Reading mutations in a minibinder against V-type ATP synthase subunit F

How can a small helical protein cover an uneven, oily surface while accommodating the charges around it? That is the problem posed by this site on V-type ATP synthase subunit F from Bacillota, where nonpolar side chains on strands and helices lie beside acidic and basic residues and exposed backbone.

Target sequence: MYKIGVMGGRETVMGFKALGLDVFPVDSADEARHTLRRITSGESEYAILYLEENLAAELSHEIDRFKDSPTPAIILIPGRDGTLGLGQSALRSAVERAVGSNIL

Starting binder, 90 residues in three helices: MSLEELKEEIKKELVEKLSNPKITVEAIEKRIKILKEQLKLLDEAKKYYEEKEEKEGEDASFPIKLVEERKEEVKIALAALEEALKKKKS

Computed backbone of the complex, before any changes:
């Protein structure tokens, strides 16, 4: 419930390990789906799970399972450079997701 | 545009979208409850990384920054939800 993890392609995520995040490199949407199910089975250790944006469309069903849960907060990352809140569209999207896409 | 101006613009846009009559008071109240709990858990996550930095000597400034950025996103969302809720109940 306290950790931050990041899931995505290997080149996207491996730099984050040196920055102190748990990393989950995956090679496909199927692997991502399996990994997400595994790390969220039972009581989640993750407060935040960053997910590479290109995976989100393919995992929308699995992400939806957490829409009413306070953890993990599943947050999309647009790339590997740590610019998670710098662009207007990134901040706008993140806040809209926090409000809830099912409500809007 | 400054960051603070962008945050205010985002809040105002969301308040307007939340005014849609199809969006119920109950849906807004439920989301507010979830996000307030998320804020509490984010404070615990920050504390975890601060303690890890202290005990292990590792630089945890990056995960702490991510927690703070998520907290800011949630605060903007809560401000929009609470304003919209107030308008629907008035």
């Amino acid at each position: 419930m306290y950790k931050i993890g990041v899931m995505g392609g290997r080149e996207t995520v491996m730099g984050f390990k040196a920055l102190g995040l748990d990393v989950f490199p995956v090679d496909s949407a199927d692997e991502a789906r399996h990994t997400l199910r595994r790390i969220t089975s039972g009581e989640s250790e993750y407060a935040i799970l960053y997910l590479e944006e290109n995976l989100a469309a393919e995992l929308s069903h699995e992400i939806d399972r957490f829409k009413d849960s306070p953890t993990p907060a599943i947050i999309l990352i647009p790339g590997r450079d740590g610019t998670l809140g710098l662009g207007q569209s990134a901040l706008r999207s993140a806040v809209e997701r926090a409000v809830g896409s099912n409500i809007l | 545009m400054s960051l603070e101006e962008l945050k205010e613009e985002i809040k105002k846009e969301l308040v307007e979208k939340l005014s849609n009559p199809k969006i119920t008071v109950e849906a807004i109240e439920k989301r507010i409850k979830i996000l307030k709990e998320q804020l509490k858990l984010l404070d615990e996550a920050k504390k975890y990384y601060e303690e890890k930095e202290e005990k292990e000597g590792e630089d945890a400034s990056f995960p702490i920054k991510l927690v703070e950025e998520r907290k800011e996103e949630v605060k903007i969302a809560l401000a929009a939800l609470e304003e919209a809720l107030k308008k629907k109940k008035s």

All structures and outcomes here are computed rather than measured, with effects on binding inferred from models of the complex. Each variant carries one binder mutation and is compared with the template, the best design up to that point.

1. Problem: What does L14->Y do in binder helix 1? Solution: The variant scores level with the template and is set aside. L14 lies against target V95 and E96. Tyrosine leaves V95, hydrogen-bonds to E96 and reaches V99 and L104, while binder E9 and K17 lose their salt bridges to target R92 and E96. Gains and losses may cancel.

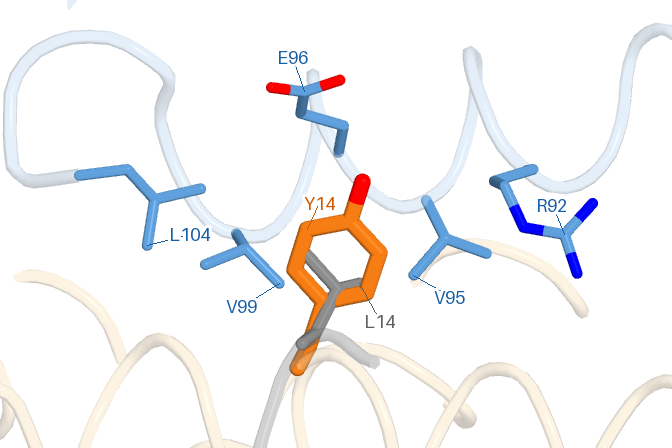
L14->Y near target V95, E96, V99 and L104, with the old side chain gray, the new one orange and target residues blue. Dashes in these pictures mark polar contacts in a single prediction; only those that persist from model to model count as bonds in the text.

2. Problem: How does D59->Y fare in the loop before binder helix 3? Solution: It makes no real difference in silico, and D59 stays. Aspartate has no lasting contact, and tyrosine only grazes target A18, L19 and G20, probably burying too little surface to matter.

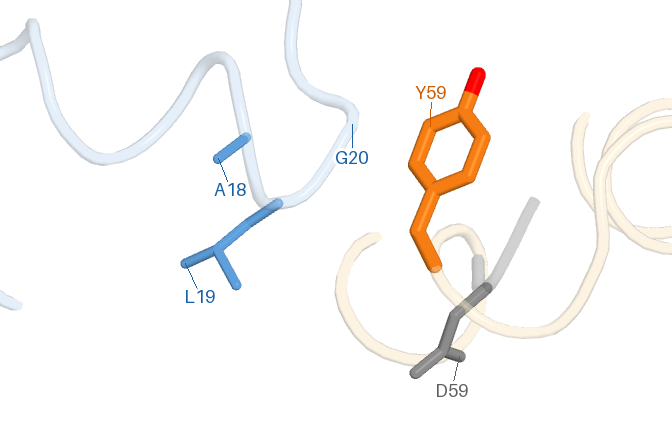
D59->Y with target A18, L19 and G20.

3. Problem: What follows from L6->I, early in helix 1? Solution: The variant ties with the template, which keeps L6. Leucine touches target Q88 and L91, whereas isoleucine holds only Q88, and binder E9 loses its salt bridge to target R92. The exact fit here seems to matter little.

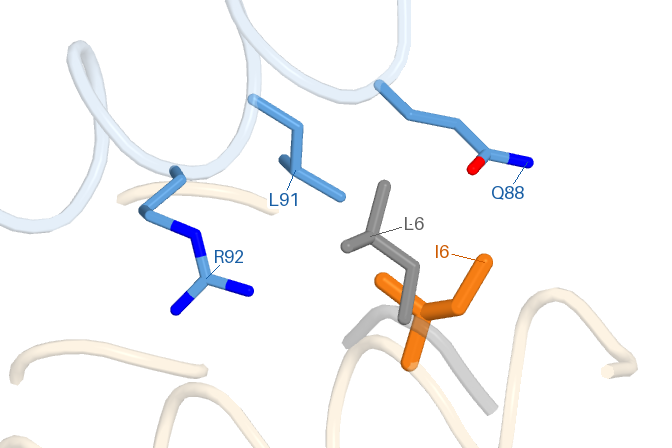
L6->I with target Q88, L91 and R92.

4. Problem: What is the effect of F62->L in helix 3? Solution: The two designs score alike, so F62 remains. Phenylalanine covers target F16, L19 and L21. Leucine gives up L21 but keeps the others, apparently enough to shield this oily patch.

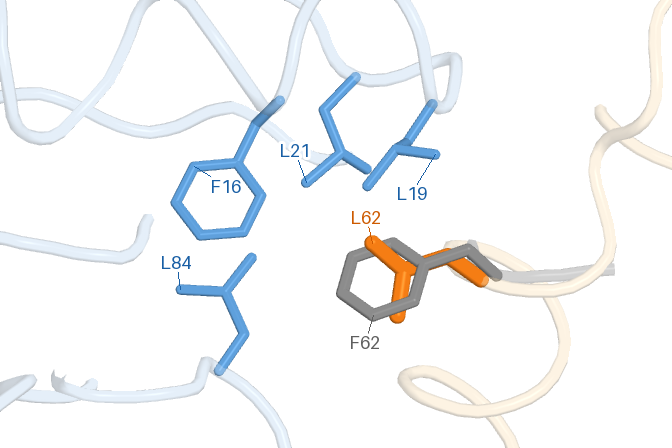
F62->L with target F16, L19 and L21.

5. Problem: How does E69->M, also in helix 3, compare? Solution: It outperforms the template in silico and replaces it. Glutamate has no stable partner, but methionine settles against target L86. Binder F62 also gains target L84, and binder L3 and Q38 reach target Q88 and P70. A flexible nonpolar chain plausibly suits the neighboring leucine better than a charge does.

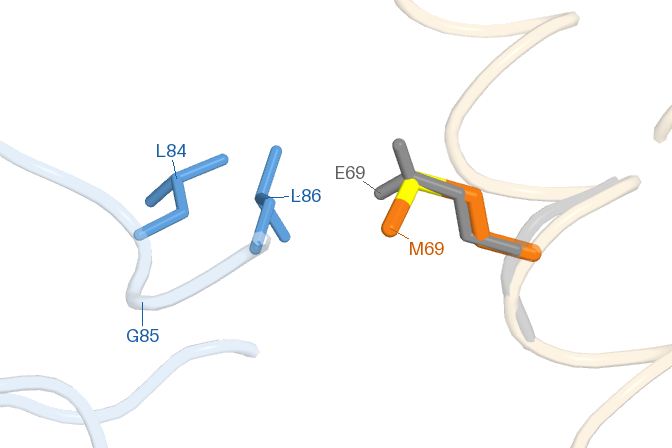
E69->M with target L84, G85 and L86.

6. Problem: What happens with K30->F in helix 2? Solution: This variant scores far below the template and is dropped. Lysine forms a salt bridge with target D68; phenylalanine still touches D68 but cannot pair with its charge. Binder L3 and L81 also lose target Q88 and V99. An oily ring against a carboxylate may be costly, though the contacts do not fully explain so large a fall.

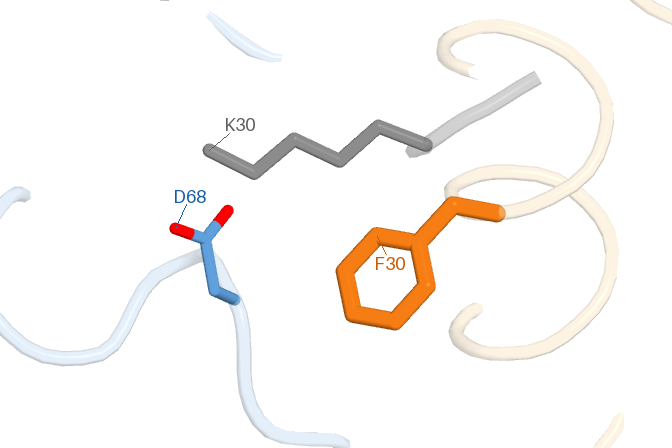
K30->F with target D68.

7. Problem: What does M1->P do at the binder's N terminus? Solution: The predicted outcome is unchanged, and M1 stays. Neither residue makes lasting contact with the target.

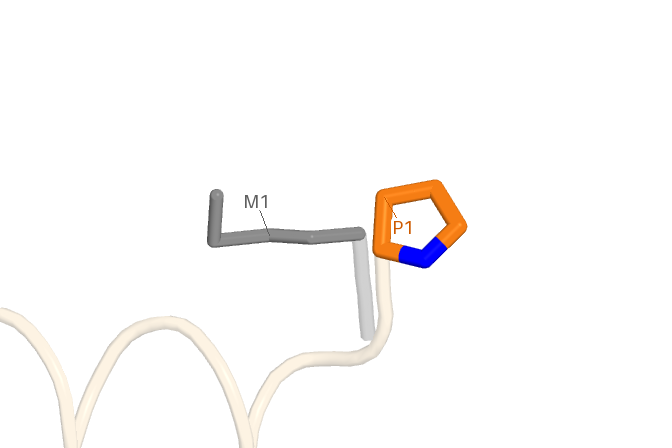
M1->P, with no target residue near enough to be drawn.

8. Problem: How does E73->Q fare in helix 3? Solution: It matches the template and is not adopted. Glutamine rests on target A94 and V95 just as glutamate does. The two have nearly the same shape, so the negative charge appears dispensable.

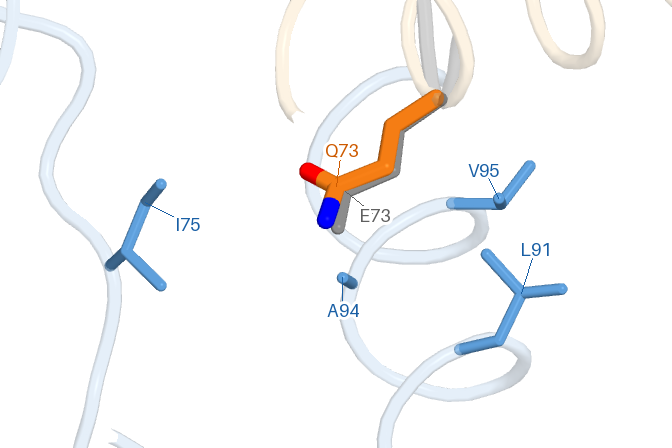
E73->Q with target I75, L91, A94 and V95.

9. Problem: What comes of F62->I in helix 3? Solution: The variant underperforms in silico, and F62 is retained. In this template, the ring spans target F16, L19, L21 and L84, while isoleucine keeps only L19. Since leucine is tolerated in variant 4, the likely trouble is shape: isoleucine branches next to the backbone and may reach the patch poorly.

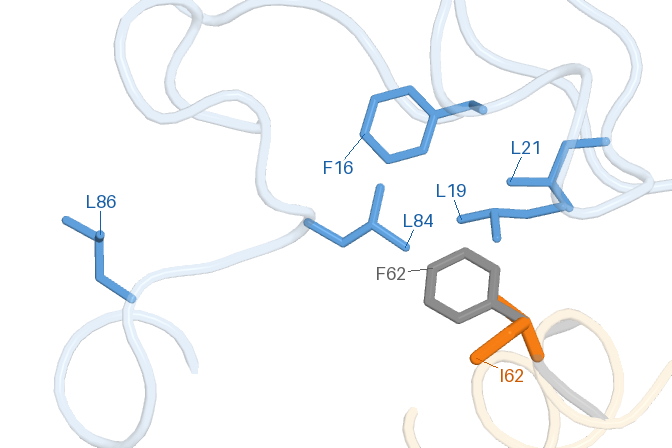
F62->I with target F16, L19, L21 and L84.

10. Problem: What is the result of M69->F in helix 3? Solution: It scores on a par with the template, which keeps M69. Both residues lean on target L86, and binder I76 adds target L91. Nonpolar character seems to count for more here than a particular shape.

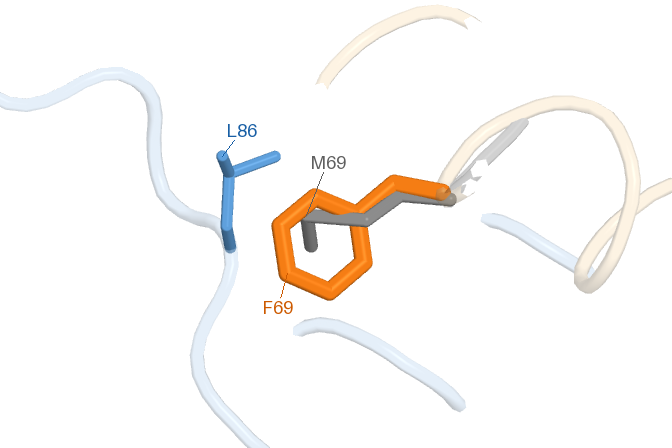
M69->F with target L86.

11. Problem: How does A77->V, further along helix 3, compare? Solution: It scores below the template, so A77 stays. Alanine fits against target A98 and V99, and valine adds V95. The neighbors rearrange: binder L14 trades target V95 for V99, and binder L81 loses V99. Despite some added contacts, valine may crowd a close fit between helices, and it also favors helical structure less than alanine does.

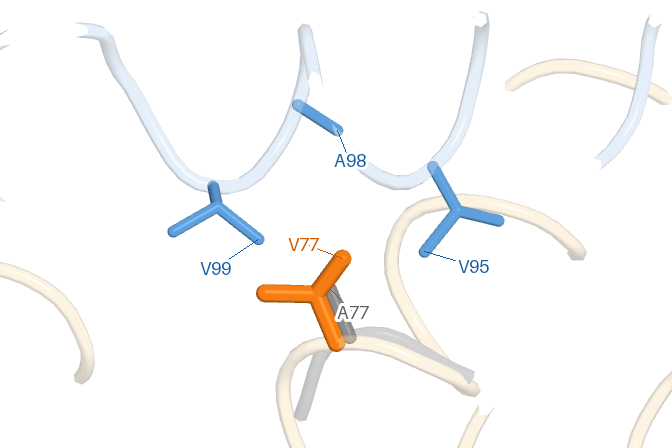
A77->V with target V95, A98 and V99.

12. Problem: What does Y49->F do in helix 2? Solution: The variant scores above the template and takes its place, carrying M69 along. Tyrosine touches target K3 and I4 and hydrogen-bonds to the I4 backbone. Phenylalanine instead nestles among target I4, L19, L21 and Y50. The helix shifts too: binder L41 moves from target P70 and T71 to A47, and binder Q38 and L42 gain target A73 and I75. Losing the hydroxyl probably lets the ring enter a nonpolar pocket, outweighing the lost hydrogen bond.

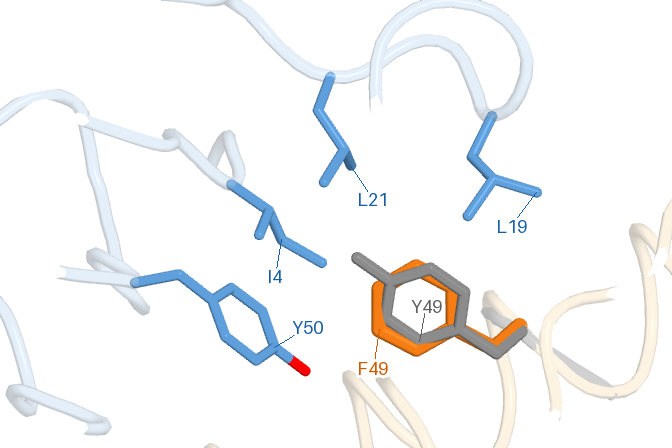
Y49->F with target I4, L19, L21 and Y50, the old binder laid onto the new pose.

13. Problem: What follows from V67->L in helix 3? Solution: Little changes in silico, and V67 remains. Both side chains merely brush target Y50 and I75, so the extra carbon seems to find nothing to fill.

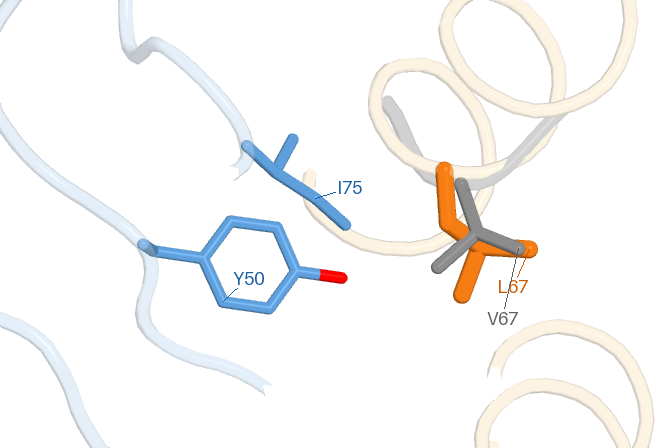
V67->L with target Y50 and I75.

14. Problem: How does L35->D fare in helix 2? Solution: It ties with the template and is not kept. Leucine rests on target A98, which aspartate hardly reaches. Binder R31 loses its hydrogen bond to the target V99 backbone, while binder L18 and L81 gain contact with V99. These gains may compensate, or position 35 may be exposed enough to accept a charge.

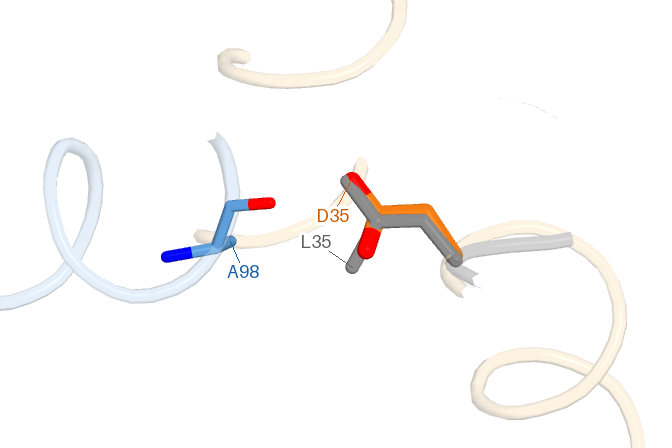
L35->D with target A98.

15. Problem: What is the effect of I76->M in helix 3? Solution: The variant scores about the same, leaving I76 in place. Methionine keeps isoleucine's contact with target V95 and extends to L91, but the extra reach brings no predicted benefit.

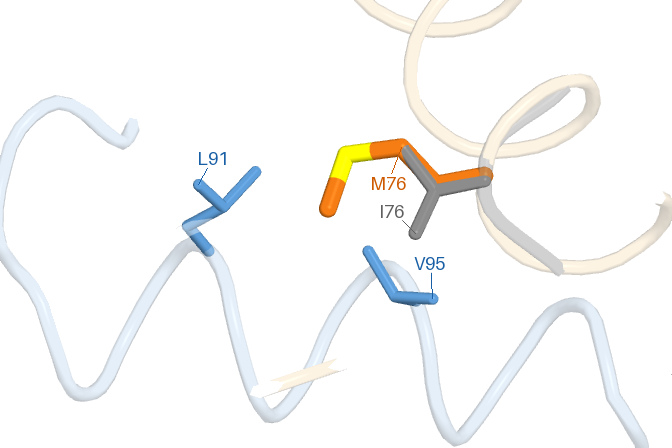
I76->M with target L91 and V95.

16. Problem: What happens with L14->F in helix 1? Solution: It neither outperforms nor underperforms the template, and L14 stays. Leucine now touches target V95 and V99, and phenylalanine adds E96 and L104. As with tyrosine, binder K17 loses its salt bridge to target E96, which may offset the wider coverage.

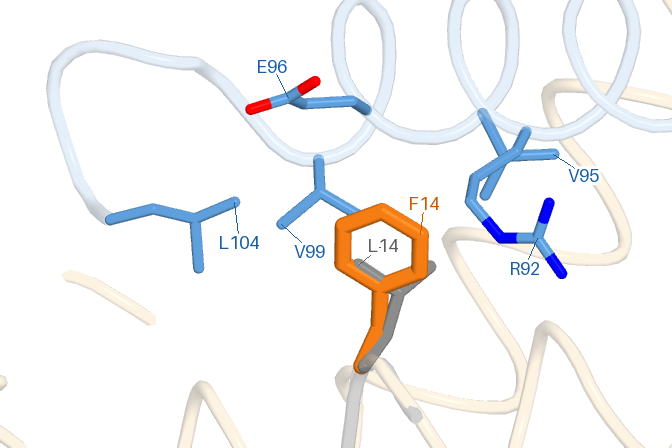
L14->F with target V95, E96, V99 and L104.

17. Problem: How does I10->L, also in helix 1, compare? Solution: The scores are similar, so I10 is retained. Either isomer lies against target L91, R92 and V95, which suggests that both shapes fit. Binder L14 slips off target V95 without evident cost.

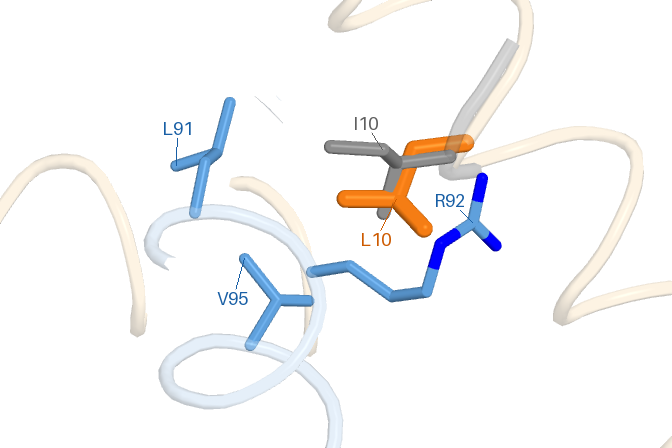
I10->L with target L91, R92 and V95.

18. Problem: What does K30->R do in helix 2? Solution: It holds level in silico, and K30 stays. Unlike lysine, arginine makes no lasting contact with target D68, so that salt bridge is not essential in this template. The penalty in variant 6 may therefore reflect the ring's presence, or the loss of positive charge, more than the broken pair itself.

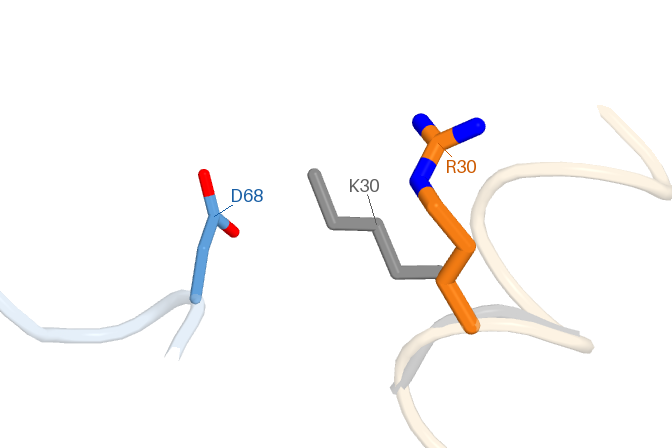
K30->R with target D68.

19. Problem: What comes of E73->L in helix 3? Solution: This variant underperforms the template in silico and is discarded. Glutamate touches target A94 and V95, but leucine keeps only A94. Binder L35 loses target A98, and binder R70 loses its hydrogen bond to the target A94 backbone, though it also escapes the like charge of target R97. Given that glutamine is tolerated, a long, polar-tipped side chain may help hold this region in place.

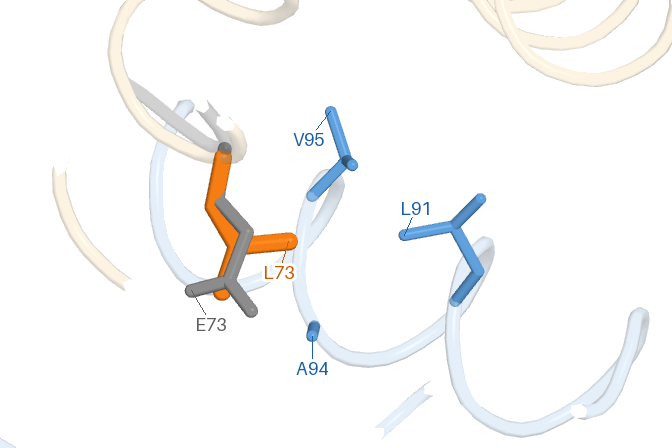
E73->L with target L91, A94 and V95.

The best design overall is variant 12, which combines E69->M with Y49->F and scores far above the starting binder. Its interface is predicted with confidence, although the contact between binder M69 and target L86 is no longer a steady feature.

Final binder sequence: MSLEELKEEIKKELVEKLSNPKITVEAIEKRIKILKEQLKLLDEAKKYFEEKEEKEGEDASFPIKLVEMRKEEVKIALAALEEALKKKKS

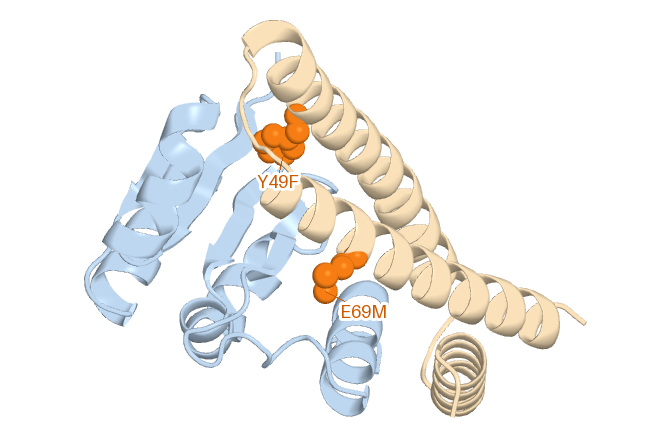
The final complex, with the target pale blue, the binder pale orange and side chains that differ from the start as orange spheres.

What does this target want from a binder? The predictions favor nonpolar coverage of the patch formed by target I4, F16, L19, L21 and Y50. Binder position 49 does better with phenylalanine than tyrosine, and position 62 accepts phenylalanine or leucine. At position 69, methionine or phenylalanine is preferred to glutamate.

Along the target helix spanning L91 to V99, the models rely on binder I10, L14, E73, I76 and A77. Positions 10, 14 and 76 tolerate the other hydrophobic residues tried, without gain. Position 77 favors small alanine, and position 73 favors glutamate or glutamine. Near target D68, lysine or arginine suits binder position 30. Binder R31 and Q38 hydrogen-bond to the target backbone, and binder E9, E13 and K17 pair with target R92 and E96, though none of these is tested by direct mutation.

The predictions argue against phenylalanine at binder position 30, isoleucine at 62, leucine at 73 and valine at 77. They reward nonpolar side chains where the shape and surroundings suit them, while extra contact alone often brings no predicted gain.